# Nanobody design against a staphylococcal TIGR01741 family protein

This site on a TIGR01741 family protein from Staphylococcus poses a problem of mixed chemistry. Small, polar helix residues lie alongside a few aromatic rings, a strand and a charged loop. A binder has to cover the nonpolar patches while supplying partners for the polar groups it shields from water. All structures and effects described here are computed, with no lab measurement behind them.

Target sequence: MTFEEKLSQMYNKIASEISGMIPVEWEQVFTIAYVTDQAGEVIFNYTKPGSDELNYYSDIPKDCNVSKDIFKNSWYKVYRMFEELRETFKEEELEPWTSCEFDFTRDGKLNVSFDYIDWVNSEFG

Starting nanobody: EVQLVESGGGLVQAGGSLRLSCVASGITIEDYIMAWYRQPPGNERDWVATIIGSNTFYADSVKGRFTVSRDNAKNTLYLQMNSLEPEDTATYYCWDFINQIWGQGTLVTVSS

Predicted structure:
């Protein structure tokens, strides 16, 4: 399997899992993952059709009556997917990124970009 | 190499139904985000429907009339089109979201 094929599969899995964590209709999803060897964080926010208002992923259990335990397990699964994505870069002897922007829309537009900033030693990562 | 081959288009009367198929090779459709687009004669391609995991999304113009689904055993994406209107006349394309690959298209003509 080529590097590009691995990325393609991993991107599909990430988008599918995040989409499954949002139990309402959405238009756009904005995701950022911070990953290092020691720590990490995944944040995703979404808009509803016809609105620019951001809805925060951390509010989903309360706002959508979703079990906190089920949501947390799904969140860890997404985080592990980003860890695997970063590990794929290491396996290809590429510099491992420290943050990944992963944005997608319901009509099939995707933006994936990587950054190498040392967020562990910065105020906002 | 990823290839997408659409079929099932044809001439149908307004109010009728058609089911379009998109057979994929080079990917496992179960794991992939797929969409349908359509291009009316002389116009740009418009988004119709997307399937992401178990979630489906539709353009307002087709909501309630069209249903996207997939058959993982056949590696095939479907678009069930009901209550067809002349405005649905277009070439329909399936779209591999991540690889940004189009099929060749299948023509649907809805007569009044």
């Amino acid at each position: 399997m080529t590097f590009e094929e691995k990325l393609s599969q991993m991107y599909n899995k990430i988008a599918s899992e995040i989409s499954g964590m949002i139990p309402v209709e959405w238009e756009q999803v904005f995701t950022i993952a911070y990953v290092t060897d020691q720590a990490g964080e995944v944040i995703f926010n979404y808009t509803k059709p016809g609105s620019d208002e951001l809805n925060y992923y951390s509010d989903i259990p309360k706002d959508c009556n979703v079990s906190k335990d089920i949501f947390k397990n799904s969140w860890y699964k997404v985080y592990r997917m980003f860890e695997e994505l970063r590990e794929t870069f290491k396996e290809e002897e590429l510099e491992p990124w420290t943050s990944c922007e992963f944005d997608f829309t319901r009509d099939g537009k995707l933006n994936v970009s990587f950054d190498y900033i040392d967020w562990v030693n910065s105020e906002f990562g | 190499e990823v290839q997408l081959v659409e079929s099932g288009g044809g001439l149908v009367q307004a109010g009728g139904s058609l089911r379009l198929s998109c057979v994929a090779s080079g990917i496992t459709i179960e794991d992939y985000i797929m969409a349908w687009y359509r291009q009316p004669p002389g116009n740009e391609r418009d988004w119709v429907a997307t399937i992401i995991g178990s979630n489906t999304f539709y353009a307002d113009s087709v909501k309630g009339r069209f249903t996207v689904s997939r058959d993982n055993a056949k590696n095939t994406l479907y678009l069930q089109m009901n209550s067809l209107e002349p405005e649905d006349t277009a070439t329909y394309y399936c779209w591999d979201f991540i690889n940004q690959i189009w099929g060749q298209g299948t023509l649907v003509t809805v007569s009044s």

Numbering is sequential along each chain and follows no antibody scheme. In the starting model, the nanobody's CDR1 meets the target helix around N12, and CDR2 reaches target S19, W26 and R106. CDR3 spans target S8 and the G108 to L110 strand, while framework residues Y37 and W47 face the loop holding target R106 and D107. Mutations are always in the binder, and each step is made on the running best and compared with it.

Step 1. T50W+I52L+F57V+N99H has a strongly negative predicted effect, leaving no reliable model of the complex. In the starting design, binder T50 hydrogen-bonds to the target's R106 backbone and N99 to target S8, while I52 and F57 both rest against target W26. A bulky tryptophan in place of the small threonine may crowd the loop, but any of the four mutations could contribute.

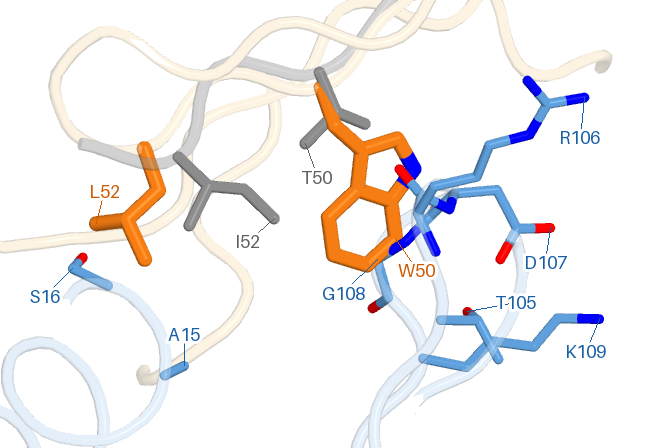
T50W and I52L, overlaid on the earlier pose near target A15, S16 and T105 to K109, with old side chains gray, new ones orange and target residues blue. Dashes in these pictures mark polar contacts in a single prediction; the text follows the consensus of the predictions, so the two can differ.

Step 2. For F57H+F97V, the predicted effect is strongly positive, and this becomes the running best. H57 in CDR2 keeps the phenylalanine's contacts with target W26 and R106, using a more polar ring that may suit the arginine. V97 in CDR3 touches only target G108, giving up K109 and L110. Binder I52 trades target W26 for A15 and F104, and binder W95 gains a hydrogen bond to the target's G108 backbone. The interface seems to settle differently, though neither mutation can be credited alone.

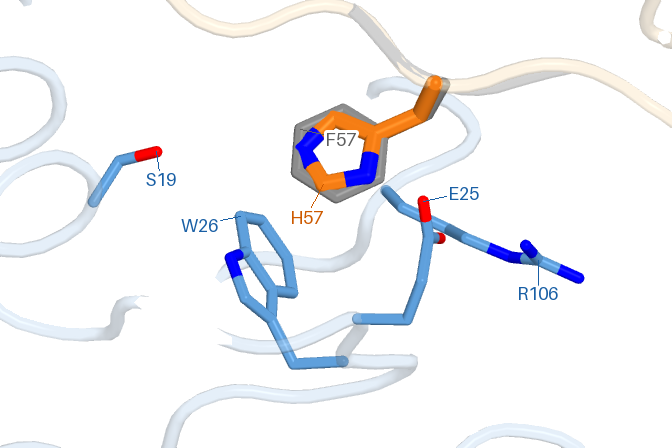
F57H with target S19, E25, W26 and R106.

Step 3. The predicted effect of D31S+T56I+N99A is negative. Alanine cannot make the hydrogen bond that binder N99 forms with target S8, which is the clearest loss. Position 31 in CDR1 only grazes the helix before and after, and position 56 in CDR2 stays out of steady contact. Added packing of binder I33 against target N12, and of V97 against target K109, does not make up the difference.

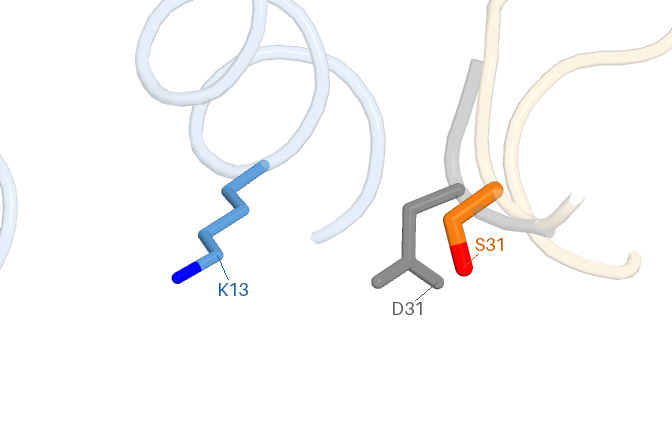
D31S beside target K13.

Step 4. V97H+N99F gives a large negative predicted effect, and the binder can no longer be placed with confidence. Histidine brings a polar ring to where V97 touches target G108, and phenylalanine removes the side-chain hydrogen bond to target S8. Losing that bond fits step 3, but the two CDR3 mutations cannot be separated.

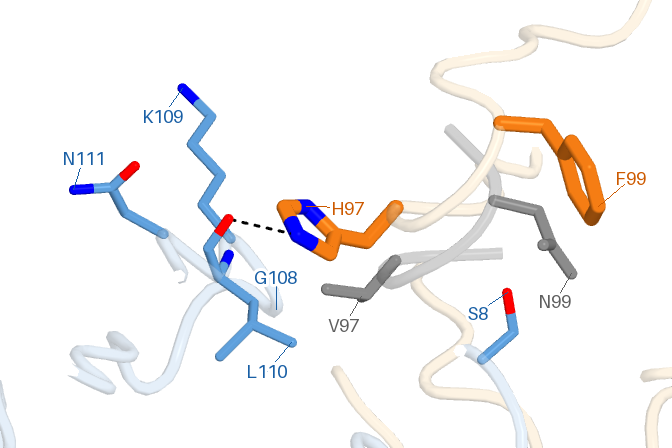
V97H and N99F with target S8 and G108 to N111.

Step 5. With Y32F+T50V, the predicted effect is strongly negative and no dependable pose emerges. Each mutation removes a hydroxyl while roughly preserving shape. Binder Y32 lies against target Q9 and N12, whereas T50 hydrogen-bonds to the target's R106 backbone. Valine cannot make that bond, which suggests that position 50 needs polarity as well as small size.

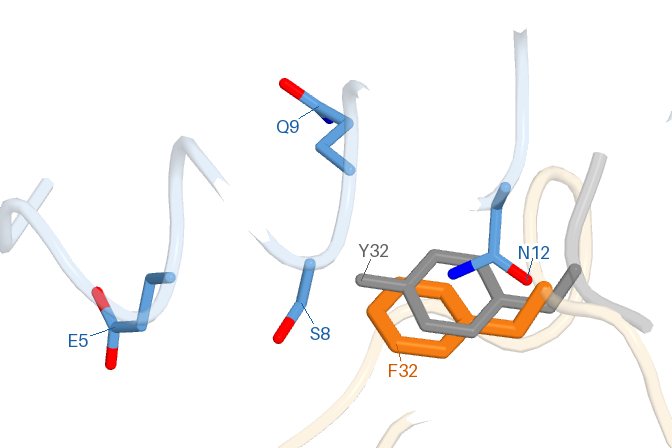
Y32F with target E5, S8, Q9 and N12.

Step 6. Y32T+I98A+Q100K has a positive predicted effect and is carried forward. Two side chains facing the helix shrink: T32 keeps only target N12, and A98 keeps target S8 while releasing Y11, N12 and L110. Where Q100 has no lasting contact, K100 hydrogen-bonds to the target's L110 backbone. The backbone of binder Y58 also gains a bond to target R106, and V97 reaches target K109. Less bulk along the helix may let these polar contacts form.

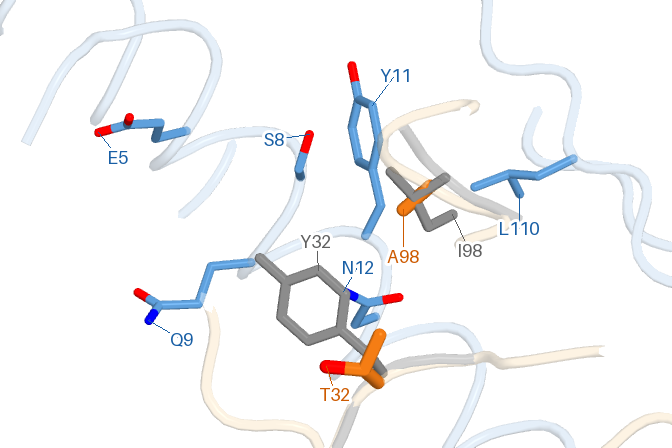
I98A and Y32T with target E5, S8, Q9, Y11, N12 and L110.

Step 7. T50F+N55T+H57N+Y58I is strongly negative in its predicted effect, and the placement becomes uncertain. All four are CDR2 residues in contact with the target: N55 hydrogen-bonds to S19, H57 lies against W26 and R106, and T50 and Y58 both bond to R106. Losing the hydroxyl at 50 and the ring at 57 plausibly undermines the hold on that loop.

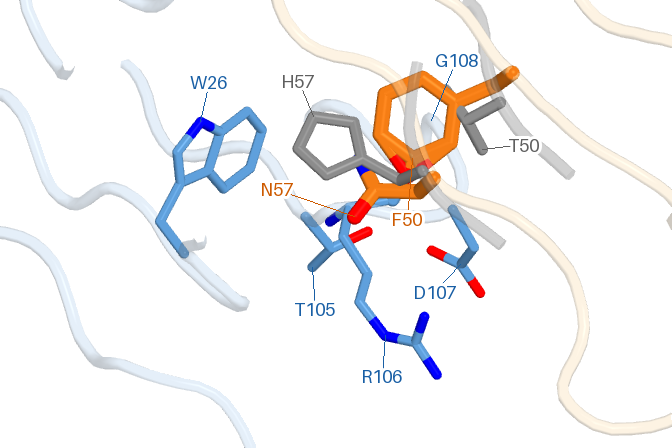
T50F and H57N with target W26 and T105 to G108.

Step 8. The predicted effect of G53R+N55L+V97R+A98N is strongly negative, with no trustworthy complex. Arginines replace binder G53, which skims target S16, and V97, which touches target G108 and K109. Leucine cannot keep the bonds from binder N55 to target S19, and asparagine enlarges position 98 beside target S8. Crowding and repulsion from target K109 are both possible causes.

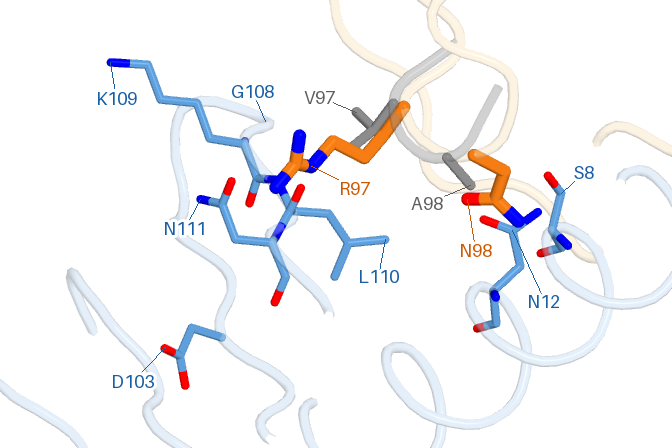
V97R and A98N, overlaid on the earlier pose near target S8, N12, D103 and G108 to N111.

Step 9. T32S+T50W+W95N+N99Y produces a large negative predicted effect and no well-defined pose. Besides trimming binder T32 next to target N12, it replaces three hydrogen-bonding residues: T50 at the target's R106 backbone, W95 at its G108 backbone and N99 at S8. The new side chains differ greatly in size from those three and probably cannot reproduce their geometry.

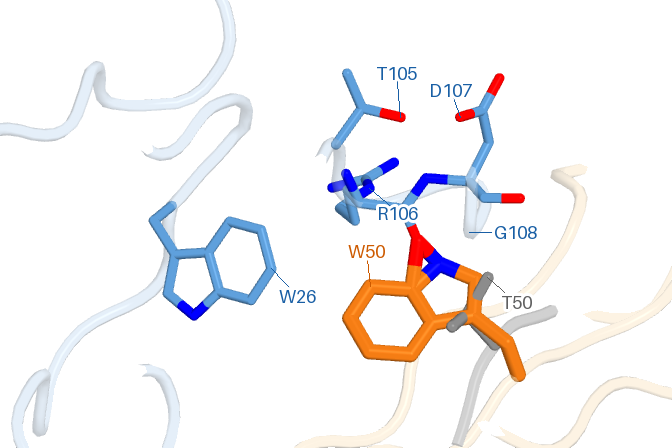
T50W with target W26 and T105 to G108.

Step 10. For I33V+T50K+W95G+N99Q, the predicted effect is again strongly negative, and the binding mode is unresolved. The same three hydrogen-bonding positions change, and valine shortens binder I33, which rests on target N12 and A15. Lysine and glutamine can donate hydrogen bonds, but their longer reach may misplace the donor. Glycine removes the W95 ring altogether.

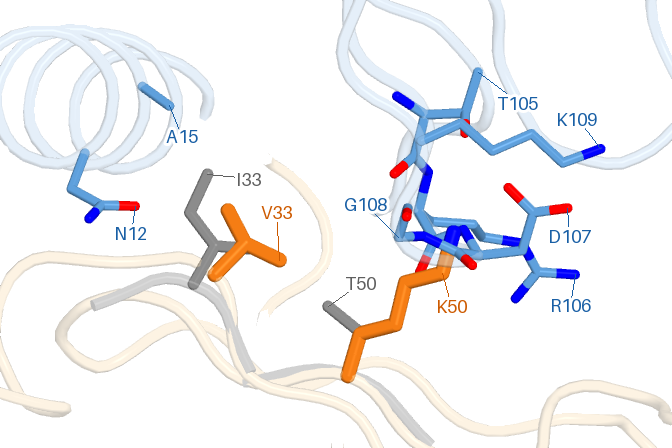
I33V and T50K, overlaid on the earlier pose near target N12, A15 and T105 to K109.

Step 11. T32Y+V97F+A98F has a strongly negative predicted effect, without a credible pose. Three rings replace small side chains that touch target N12, G108 and K109, and S8, respectively. Y32 and F97 are both present in the starting design, which does have a defined interface. Suspicion therefore falls on F98 beside the helix, or on the combined bulk.

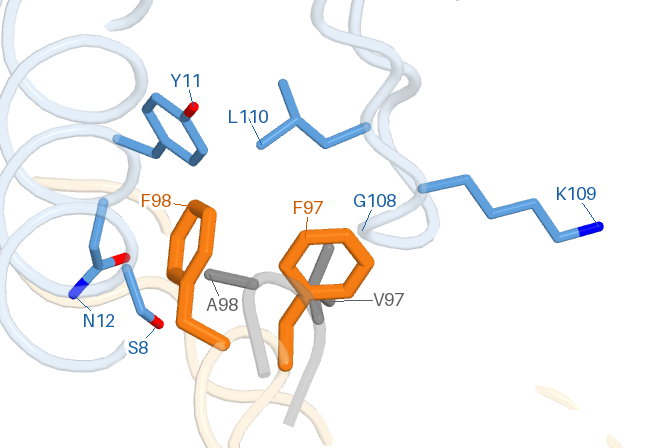
V97F and A98F with target S8, Y11, N12 and G108 to L110.

Step 12. The predicted effect of D31Y+T32D+Y58N is strongly negative, although the complex still has a defined pose. Y31 now leans on target K13, D32 adds a hydrogen bond to target N12, and N58 keeps the backbone bond to target R106. Binder K100, however, loses its bond to the target's L110 backbone. That single loss does not readily explain so large a drop.

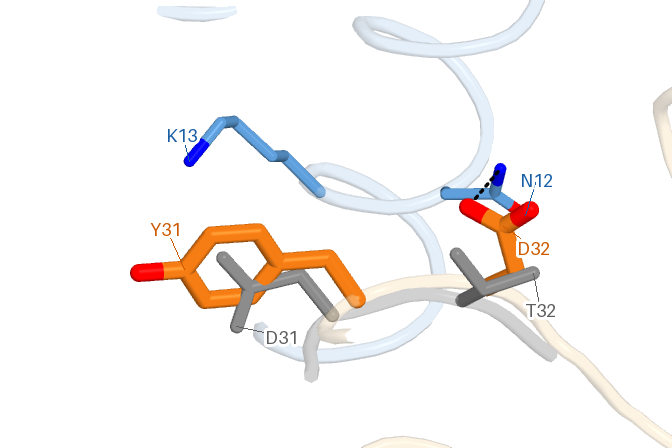
T32D and D31Y with target N12 and K13.

Step 13. With I33L+Y58N, the predicted effect is negative. Both positions keep their backbone hydrogen bonds, to target N12 and R106 respectively, and binder V97 gains contact with target L110. Leucine, which branches farther from the backbone than isoleucine, loses the packing against target N12 and A15. Shape may thus matter at 33, but Y58N appears in step 12 too and could share the blame.

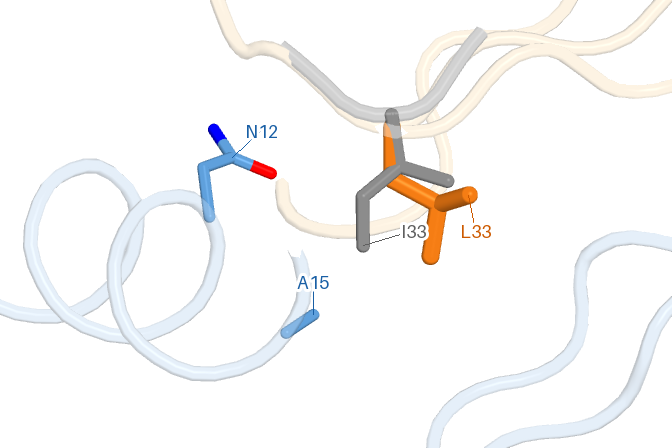
I33L with target N12 and A15.

Step 14. S54G+V97F is neutral in its predicted effect, so the running best stays. Position 54 in CDR2 has no steady target contact either way. F97 extends the valine's footprint from target G108 and K109 to A15, F104 and L110, and binder W95 gains contact with target K109. Meanwhile binder N55 loses its bonds to target S19, and T32 leaves target N12. Gains and losses appear to cancel.

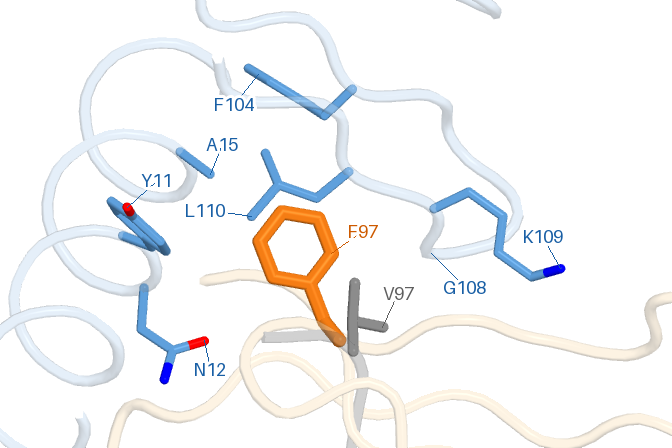
V97F with target Y11, N12, A15, F104 and G108 to L110.

Step 15. T32S+I52V+G53S+A98R gives a strongly negative predicted effect, and the model cannot settle on a pose. Valine shortens binder I52, which nestles among target A15, S19, W26 and F104, and serine trims T32 at target N12. Positions 53 and 98 grow beside target S16 and S8. Underfilling the hydrophobic patch or crowding the helix could each account for this.

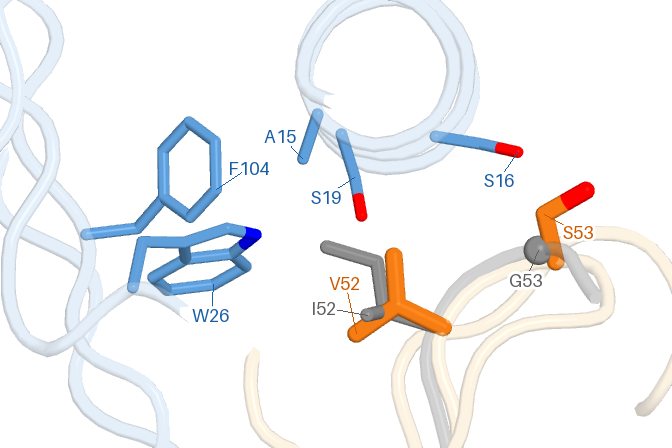
I52V and G53S, overlaid on the earlier pose near target A15, S16, S19, W26 and F104.

Step 16. The predicted effect of D31S+S54G+Y58W+V97F is positive, making this the running best. The gains and losses of step 14 recur, including the broad reach of F97. In addition, binder Y37 gains a hydrogen bond to target D107 and contact with K109. Since only D31S+Y58W separates the two variants, that pair appears to tip the balance. S31 merely brushes target N12 and W58 keeps the backbone bond to target R106, so their influence may be indirect.

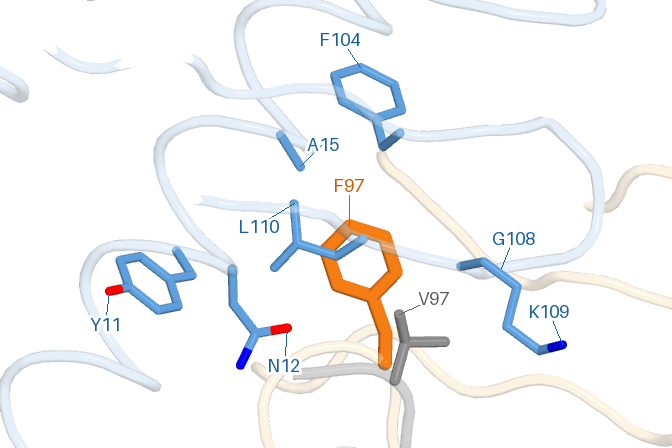
V97F with target Y11, N12, A15, F104 and G108 to L110.

Step 17. I33V+H57N+N99S has a large negative predicted effect, leaving the pose in doubt. Binder N99 is by now only loosely associated with target S8. The likelier causes are the shorter side chain at 33, against target N12 and A15, and the missing ring at 57, against target W26 and R106.

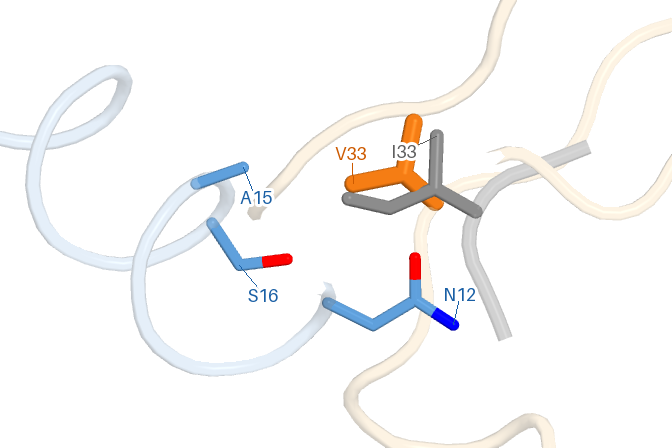
I33V with target N12, A15 and S16.

Step 18. For I52V+F97Y, the predicted effect is strongly negative, and no reliable complex forms in the model. Binder I52 and F97 both touch target A15 and F104. Valine removes a carbon from this shared hydrophobic patch, while tyrosine adds a hydroxyl that may be buried without a partner. Either could be responsible.

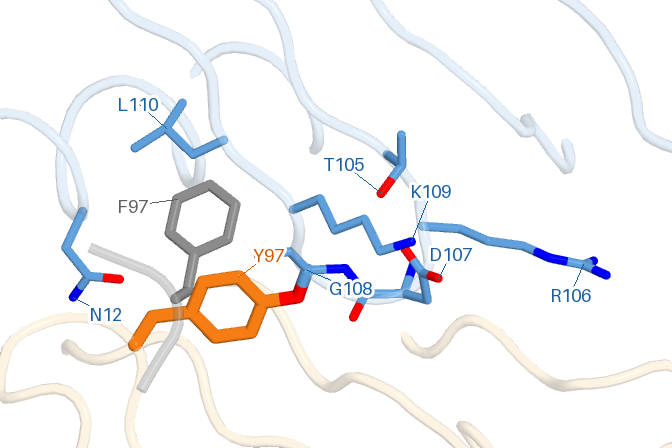
F97Y with target N12 and T105 to L110.

The overall best design comes from step 16. It carries D31S+Y32T+S54G+F57H+Y58W+I98A+Q100K, with position 97 back at its original phenylalanine. Its interface is modelled with confidence, and the predicted effect relative to the start is strongly positive.

Final nanobody: EVQLVESGGGLVQAGGSLRLSCVASGITIESTIMAWYRQPPGNERDWVATIIGGNTHWADSVKGRFTVSRDNAKNTLYLQMNSLEPEDTATYYCWDFANKIWGQGTLVTVSS

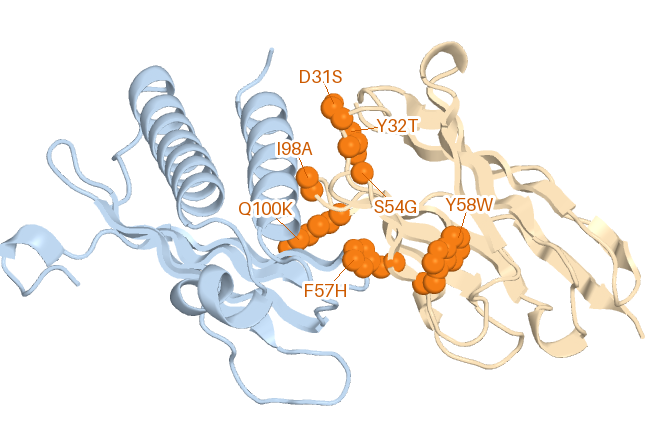
The whole final complex, with the target pale blue, the binder pale orange and side chains that differ from the start as orange spheres.

On this target, the predictions favor hydrogen bonds to the exposed backbone from R106 to L110. These come from a small hydroxyl-bearing residue at binder T50, along with Y37, W95 and K100, while the backbone of binder W58 also bonds to target R106. Next to this polar network, they favor closely fitting hydrophobic side chains: I33 against target N12 and A15, and I52 and F97 over target A15 and F104, although valine also serves at 97. A ring at binder 57, histidine in the best design, covers target W26 and R106, and framework W47 lies against target R106 and D107. Small residues at binder 32 and 98 appear to suit the helix.

The predictions disfavor every variant that replaces T50, I33, I52, W95 or N99, as well as those with asparagine at 57 or 58 or a residue larger than the alanine reintroduced at 98. Because these mutations always come in combination, they are patterns to avoid rather than individually established causes.